# Antibody variants against an HTH CENPB-type domain

The starting design is an antibody Fv with both chains resting against its target, an HTH CENPB-type domain-containing protein from Leotiomycetes.

Target sequence: MNSNNQEARILLAIEAIHKDKKLSIRKAAMLYNIPRTTLRHRMEGLPLRTETRANRHNITELEEEVIVQYILDMDLRGFPPKLKNVEDMANDILESRGAKRVGKLWAHRFVKRRIELKTRFSRSGFD

Starting design: VH: QVQLQESGPGLVKPSQTLSLTCSFSGFSASDMDTDIGWIRQPSGKGLEWLAYIYDDDDAYYNPSLKSRLTISKDTSKNQVSLKITSVTAADTAVYFCARAHAFTYDYWGQGTLVTVSS VL: DIQMTQSTSSLSASVGDRVTITCRASQRINKYLAWYQQKPGKAVKLLIYYASRLGSGVPSRFSGSGSGTDYTLTISSLQQEDFATYFCQQNYYVRATFGQGTKLEIK

Structure prediction before any mutation:
Amino acid sequence: MNSNNQEARILLAIEAIHKDKKLSIRKAAMLYNIPRTTLRHRMEGLPLRTETRANRHNITELEEEVIVQYILDMDLRGFPPKLKNVEDMANDILESRGAKRVGKLWAHRFVKRRIELKTRFSRSGFD
Amino acid sequence: QVQLQESGPGLVKPSQTLSLTCSFSGFSASDMDTDIGWIRQPSGKGLEWLAYIYDDDDAYYNPSLKSRLTISKDTSKNQVSLKITSVTAADTAVYFCARAHAFTYDYWGQGTLVTVSS
Amino acid sequence: DIQMTQSTSSLSASVGDRVTITCRASQRINKYLAWYQQKPGKAVKLLIYYASRLGSGVPSRFSGSGSGTDYTLTISSLQQEDFATYFCQQNYYVRATFGQGTKLEIK
Repeated sequence: MNSNNQEARILLAIEAIHKDKKLSIRKAAMLYNIPRTTLRHRMEGLPLRTETRANRHNITELEEEVIVQYILDMDLRGFPPKLKNVEDMANDILESRGAKRVGKLWAHRFVKRRIELKTRFSRSGFD
Repeated sequence: QVQLQESGPGLVKPSQTLSLTCSFSGFSASDMDTDIGWIRQPSGKGLEWLAYIYDDDDAYYNPSLKSRLTISKDTSKNQVSLKITSVTAADTAVYFCARAHAFTYDYWGQGTLVTVSS
Repeated sequence: DIQMTQSTSSLSASVGDRVTITCRASQRINKYLAWYQQKPGKAVKLLIYYASRLGSGVPSRFSGSGSGTDYTLTISSLQQEDFATYFCQQNYYVRATFGQGTKLEIK
């Protein structure tokens, strides 16, 4: 797996831990496939140099890959995604690194351009 | 019922080591998802975080005090201890221990006053 | 470090009043913020986490809001037992920092 996907998984895990008092660092590390010590060090304020971005307002390609994988995993578990879920997830990522939210059409465009998601959202009637 | 209680010496002379103990009930030191933190409050001042011990006994310290702090857990006694070396008057405070989740402290002890004085 | 500023150190109010206490962070903290209540001789009590979620057993008259750097705690109808000192705390990092507190006193 590409190590660049790890930063997006770290950001999603941190947001989930803060939202859900029942989700520990240990459980989040397992759920998001992150080394426990890596997640812990990030939350201690020792960020990896590779997490820095020049354009904080845009979802990165790596962050998009994590969103795709999460959506596919949730669908397999019987929780088919909606466009609102996609938008919320992108904004959770952006908010956790202090960036501005996506535009109103971002989720719609994302789902249409990602082949992995295209048939799943067409099936759910988002067209 | 979750409860925490701090104990400490009350009075400590400058340059000595301050030892504090947090005893707790209603949960176990061996619980896999339980963290403990230490926070202090000097008289008339704000709260200052000191140290955090994770469920697996790994620890993280306030960087401004790190060389002086040691936190440890005794699972058999359901206790967490904090030591502060080379104390000065600036270490006079009420000391709290608290149970944590995601660095939010959901149950606190009542605090114990420690005075550093000649 | 992330500094937490509560601009009001003391606030006077009457039972039944609506009270708002503010907290500002020196950087964006993504709603990773808690509110605590402290009374002399008593254990500190968690009121709010994740900026707006109620802690266990906290009365519904307490609420929290905010995002980015600006956060508020609101008590919708002040009760006698609510006279206390209130502080915010960022938990954006493990190295927690706290506001200096706002003491809420009976008018």

Numbering is sequential along each chain. All structures and outcomes here are computed predictions, untested by experiment.

Heavy-chain aspartates pair with target Arg26, Lys27, Arg36 and Arg40, while CDR-H3 lies against target Ile17, Ile25 and Met43. Light-chain tyrosines cover target Ile14, Glu15, His18, Lys19 and Lys21. Each variant is compared with the parent sequence, meaning the best design so far.

## 1. Light G55D

Problem: Light Gly55, in CDR-L2, has no stable target contact. If the parent sequence acquires G55D, which way does predicted binding move?

Solution: Upward, most likely. Asp55 forms a salt bridge with target Lys21, as does heavy Asp106. Surrounding this lysine with negative charge plausibly outweighs the contacts that heavy His101 loses. The swap is carried forward.

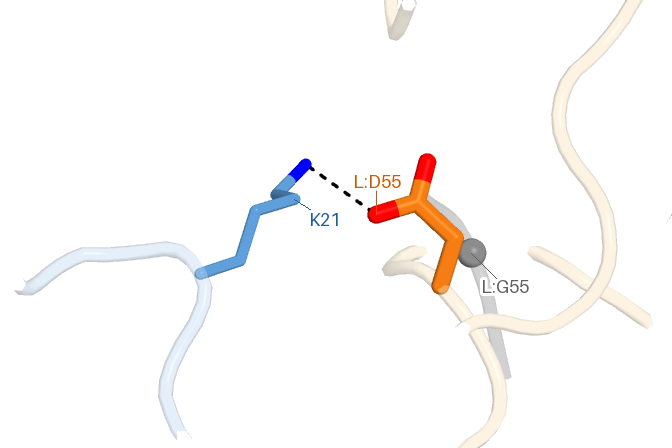
Light G55D beside target Lys21, with the old side chain gray, the new one orange and target residues blue. Only one of the repeated predictions is pictured each time, with dashes for its possible hydrogen bonds; the text follows the consensus of the predictions, so the two can differ.

## 2. Heavy D55N

Problem: Heavy Asp55, in CDR-H2, forms a salt bridge with target Arg36. Is D55N likely to strengthen binding?

Solution: No, it is predicted to weaken it. Neutral Asn55 only grazes target Arg26 and Arg40. Although heavy Asp56 picks up Arg36, this basic patch seems to prefer the additional negative charge.

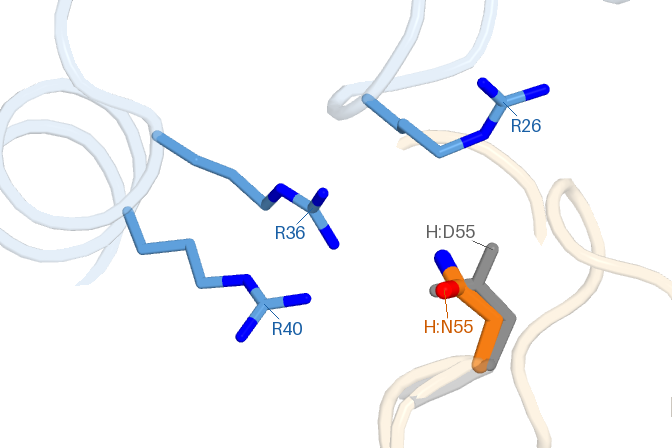
Heavy D55N with target Arg26, Arg36 and Arg40.

## 3. Heavy A102L + light Y49W

Problem: Heavy Ala102, in CDR-H3, touches target Ile17, and light framework Tyr49 rests against target Lys21. Is predicted binding better after A102L + Y49W, or not?

Solution: Not. It is far worse, and the complex cannot be modelled reliably. Both side chains grow, so crowding is plausible, but neither swap can be blamed individually.

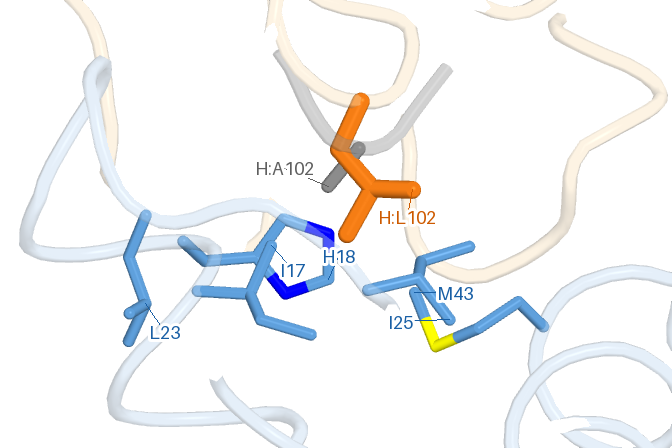
Heavy A102L with target Ile17, His18, Leu23, Ile25 and Met43.

## 4. Light Y50A

Problem: Light Tyr50, in CDR-L2, lies across target Glu15, His18 and Lys19, hydrogen-bonding to the glutamate. True or false: Y50A strengthens predicted binding.

Solution: False; predicted binding gets weaker. Ala50 scarcely reaches target His18 and Lys19. A methyl group probably cannot replace a ring that covers the helix and presents a hydroxyl to Glu15.

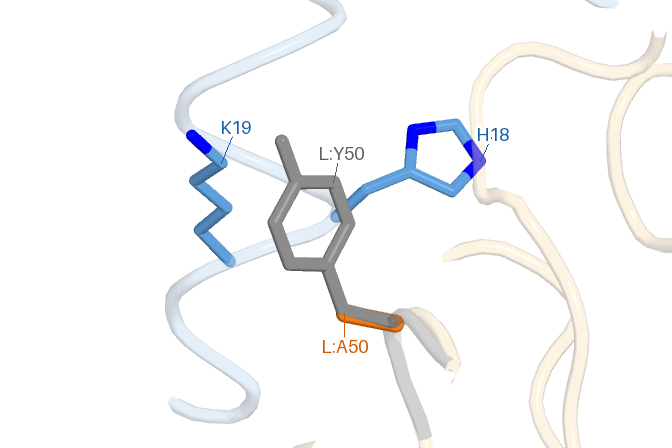
Light Y50A with target His18 and Lys19.

## 5. Heavy A102R

Problem: Heavy Ala102 sits against target Ile17. Classify the predicted effect of A102R on binding as increased, decreased or unchanged.

Solution: Decreased, and greatly. No trustworthy arrangement emerges from which to read contacts. A long, charged side chain probably fits poorly where a methyl group meets a hydrophobic surface.

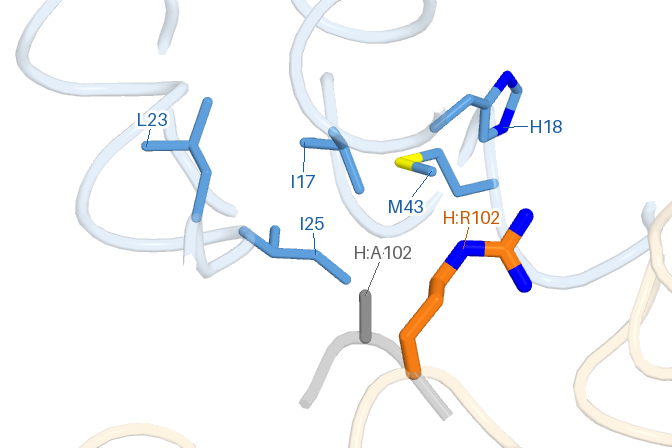
Heavy A102R with target Ile17, His18, Leu23, Ile25 and Met43.

## 6. Light Y49V

Problem: Light Tyr49 leans on target Lys21. If the parent sequence acquires Y49V, which way does predicted binding move?

Solution: Sharply downward, most likely. The antibody's placement becomes uncertain. Valine is hydrophobic but short and branched, so it may lack the reach and flat face that tyrosine offers the lysine.

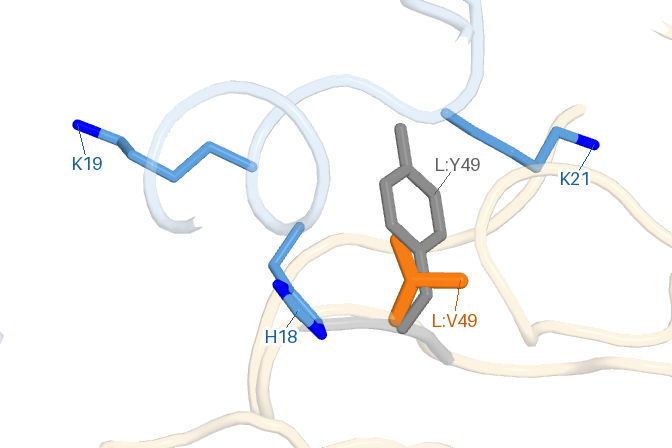
Light Y49V with target His18, Lys19 and Lys21.

## 7. Heavy Y54K

Problem: Heavy Tyr54, in CDR-H2, lies against target Arg40 and hydrogen-bonds to target Glu44. Is Y54K likely to strengthen binding?

Solution: No, weaker binding is predicted. Lys54 gains a salt bridge with Glu44 but brings positive charge close to Arg40. Heavy Asp33 also trades its bridges to target Arg26 and Lys27 for one to Arg36. Repulsion and rearrangement may cost more than the new pairings return.

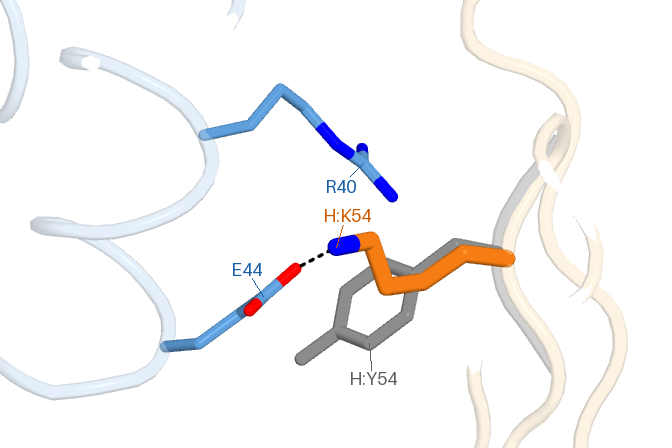
Heavy Y54K with target Arg40 and Glu44.

## 8. Light Y32N

Problem: Light Tyr32, in CDR-L1, covers target Ile14, Glu15 and His18 and hydrogen-bonds to Glu15. Is predicted binding better after Y32N, or not?

Solution: Not. It is much worse, with no dependable model of the complex. Asparagine can form hydrogen bonds but is probably too small to span these three helix residues.

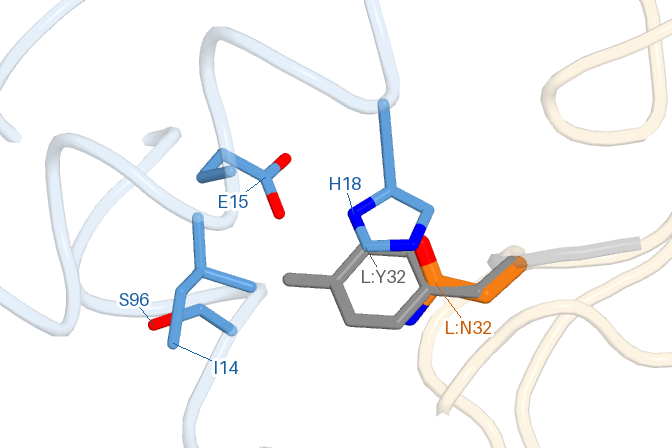
Light Y32N with target Ile14, Glu15, His18 and Ser96.

## 9. Light Y49Q

Problem: Light Tyr49 contacts target Lys21. True or false: Y49Q strengthens predicted binding.

Solution: False; predicted binding gets far weaker, and the binding geometry is unresolved. Polar glutamine and nonpolar valine both fare badly here, which suggests that the tyrosine ring matters.

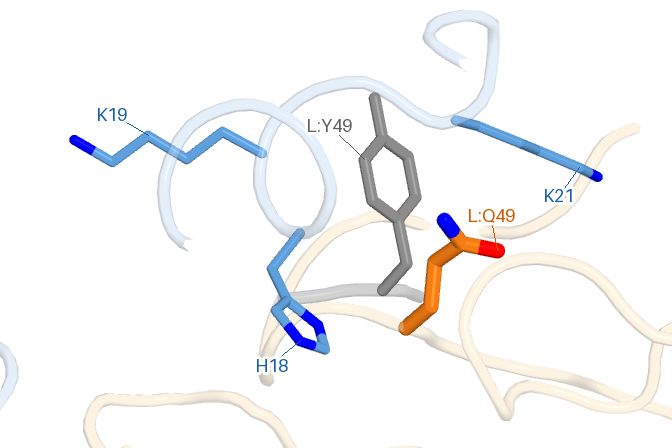
Light Y49Q with target His18, Lys19 and Lys21.

## 10. Light N91L

Problem: Light Asn91, in CDR-L3, hydrogen-bonds through its backbone to target His18. Classify the predicted effect of N91L on binding as increased, decreased or unchanged.

Solution: Decreased. The variant cannot be placed with confidence. Leucine has the same backbone atoms, so the original contact does not explain the drop; asparagine may help shape the loop.

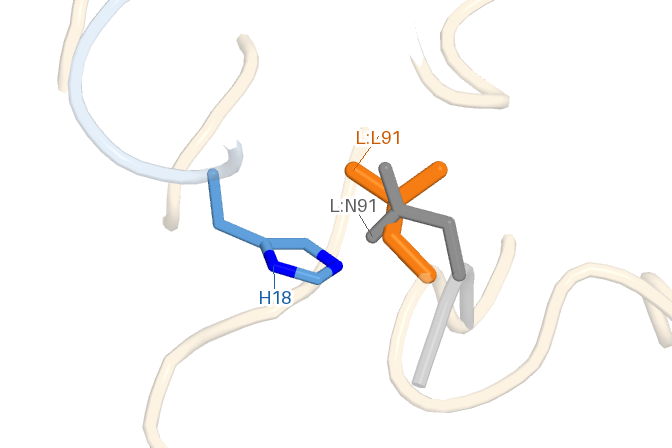
Light N91L with target His18.

## 11. Light V94I

Problem: Light Val94, in CDR-L3, touches target Glu44 and shares a backbone-to-backbone hydrogen bond with target Met43. If the parent sequence acquires V94I, which way does predicted binding move?

Solution: Upward, most likely. Ile94 stays against Glu44, but the antibody shifts and loses the Met43 bond, along with some packing on target Ile17, Ile25 and Leu46. Heavy Asp106 gains packing against target Lys21. These contacts do not readily explain the improvement. The swap joins the parent sequence.

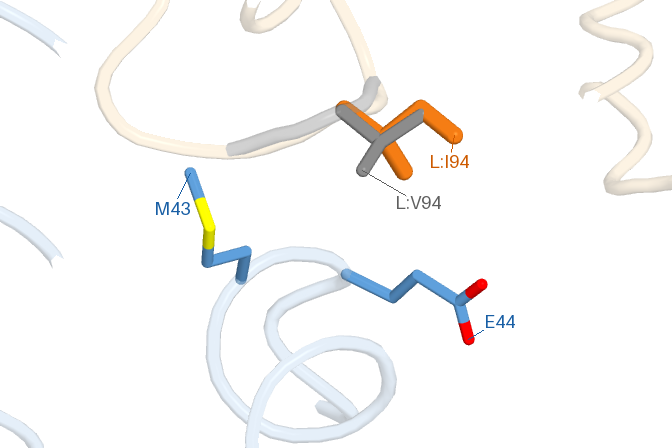
Light V94I with target Met43 and Glu44.

## 12. Light Y93A

Problem: Light Tyr93, in CDR-L3, rests on target Gly45. Is Y93A likely to strengthen binding?

Solution: No, it is predicted to be about neutral. Ala93 merely brushes target Met43, Glu44 and Gly45, while heavy Phe103 and the backbone of light Ile94 gain contacts with Glu44. Either the ring contributes little or these gains offset its loss. The parent sequence keeps Tyr93.

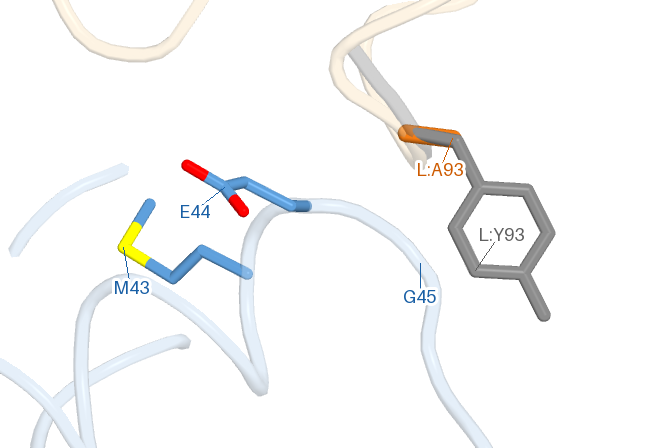
Light Y93A with target Met43, Glu44 and Gly45.

## 13. Heavy Y54Q + light N30K

Problem: Heavy Tyr54 contacts target Arg40 and Glu44, and light Asn30, in CDR-L1, hydrogen-bonds to target Glu15. Is predicted binding better after Y54Q + N30K, or not?

Solution: Not. It is far worse, and no reliable binding mode appears. A cost for removing the Tyr54 ring would agree with Y54K, but the two swaps cannot be separated here.

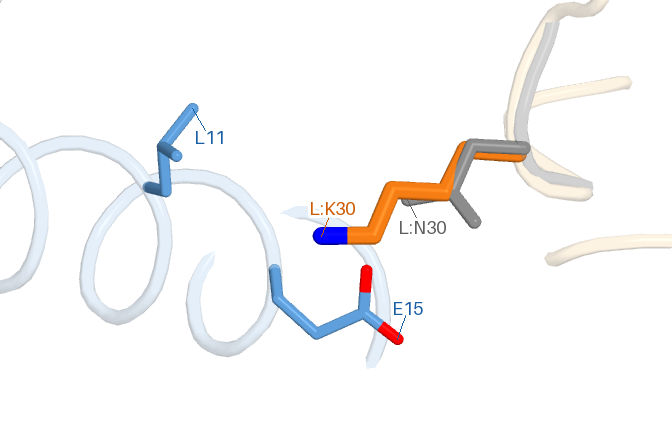
Light N30K with target Leu11 and Glu15.

## 14. Heavy Y60K + H101D

Problem: Heavy Tyr60, in CDR-H2, touches target Glu44. Heavy His101, in CDR-H3, hydrogen-bonds to the backbone of target Asp20, Lys21 and Leu23. True or false: Y60K + H101D strengthens predicted binding.

Solution: True, predicted binding improves. Lys60 remains against Glu44 and adds a salt bridge to it, while Asp101 gives up the backbone bonds and rests on target Ser24. The new charge pair is a plausible cause, though this variant alone cannot assign credit. Both swaps are carried forward.

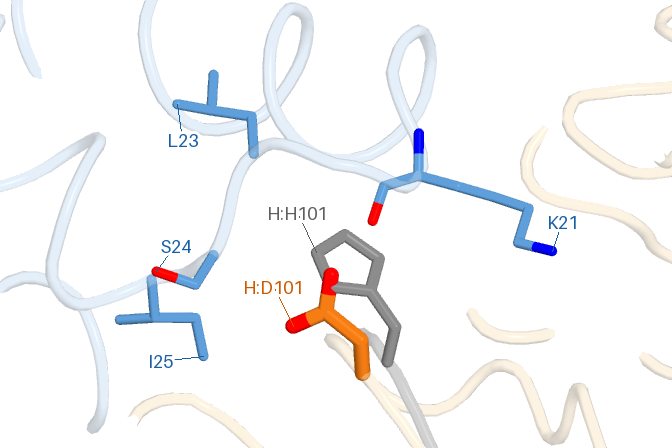
Heavy H101D with target Lys21, Leu23, Ser24 and Ile25.

## 15. Heavy D101H

Problem: Heavy Asp101 touches target Ser24. Classify the predicted effect of D101H on binding as increased, decreased or unchanged.

Solution: Essentially unchanged. His101 hydrogen-bonds to the backbone of target Ile17, Asp20, Lys21 and Leu23 without evident benefit. Because Lys60 remains, this reversal points to Y60K as the main source of the preceding gain. The parent sequence keeps Asp101.

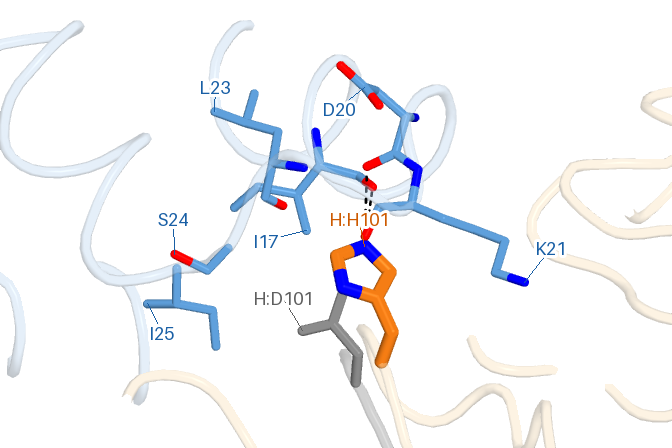
Heavy D101H with target Ile17, Asp20, Lys21, Leu23 and Ser24.

## What this target wants from a binder

The best design comes from variant 14 and carries light G55D + V94I and heavy Y60K + H101D. It is predicted to bind far better than the starting design, with moderate confidence in the modelled interface.

Final design: VH: QVQLQESGPGLVKPSQTLSLTCSFSGFSASDMDTDIGWIRQPSGKGLEWLAYIYDDDDAKYNPSLKSRLTISKDTSKNQVSLKITSVTAADTAVYFCARADAFTYDYWGQGTLVTVSS VL: DIQMTQSTSSLSASVGDRVTITCRASQRINKYLAWYQQKPGKAVKLLIYYASRLDSGVPSRFSGSGSGTDYTLTISSLQQEDFATYFCQQNYYIRATFGQGTKLEIK

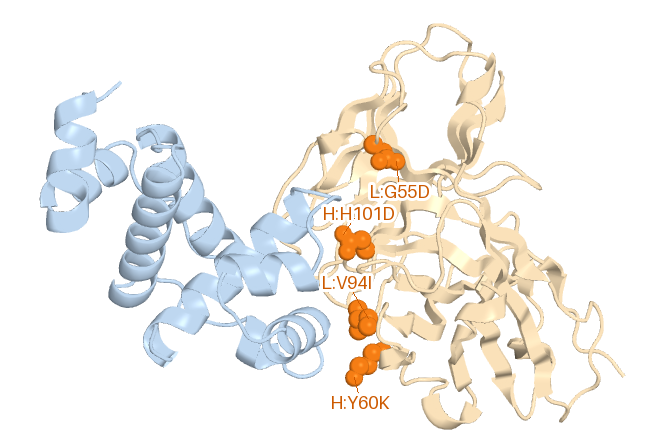
The final complex, with the target pale blue, the binder pale orange and side chains that differ from the start as orange spheres.

The predictions favor tyrosines at light 32 and 50, covering the target helix around Glu15 and His18, at light 49 against target Lys21, and at heavy 54 beside target Arg40 and Glu44.

They also favor matched charges: aspartate at light 55 for target Lys21, aspartate at heavy 55 for target Arg36, and lysine at heavy 60 for target Glu44. Heavy Asp33, Asp56 and Asp58 pair with target arginines too, though no variant tests them.

Among the residues tried, the predictions prefer small alanine at heavy 102, asparagine at light 91 and isoleucine at light 94. Light 93 tolerates alanine, and heavy 101 accepts histidine or aspartate.

They disfavor removing the four key tyrosine rings, neutralizing heavy Asp55, putting a long charged side chain at heavy 102, and placing positive charge beside target Arg40.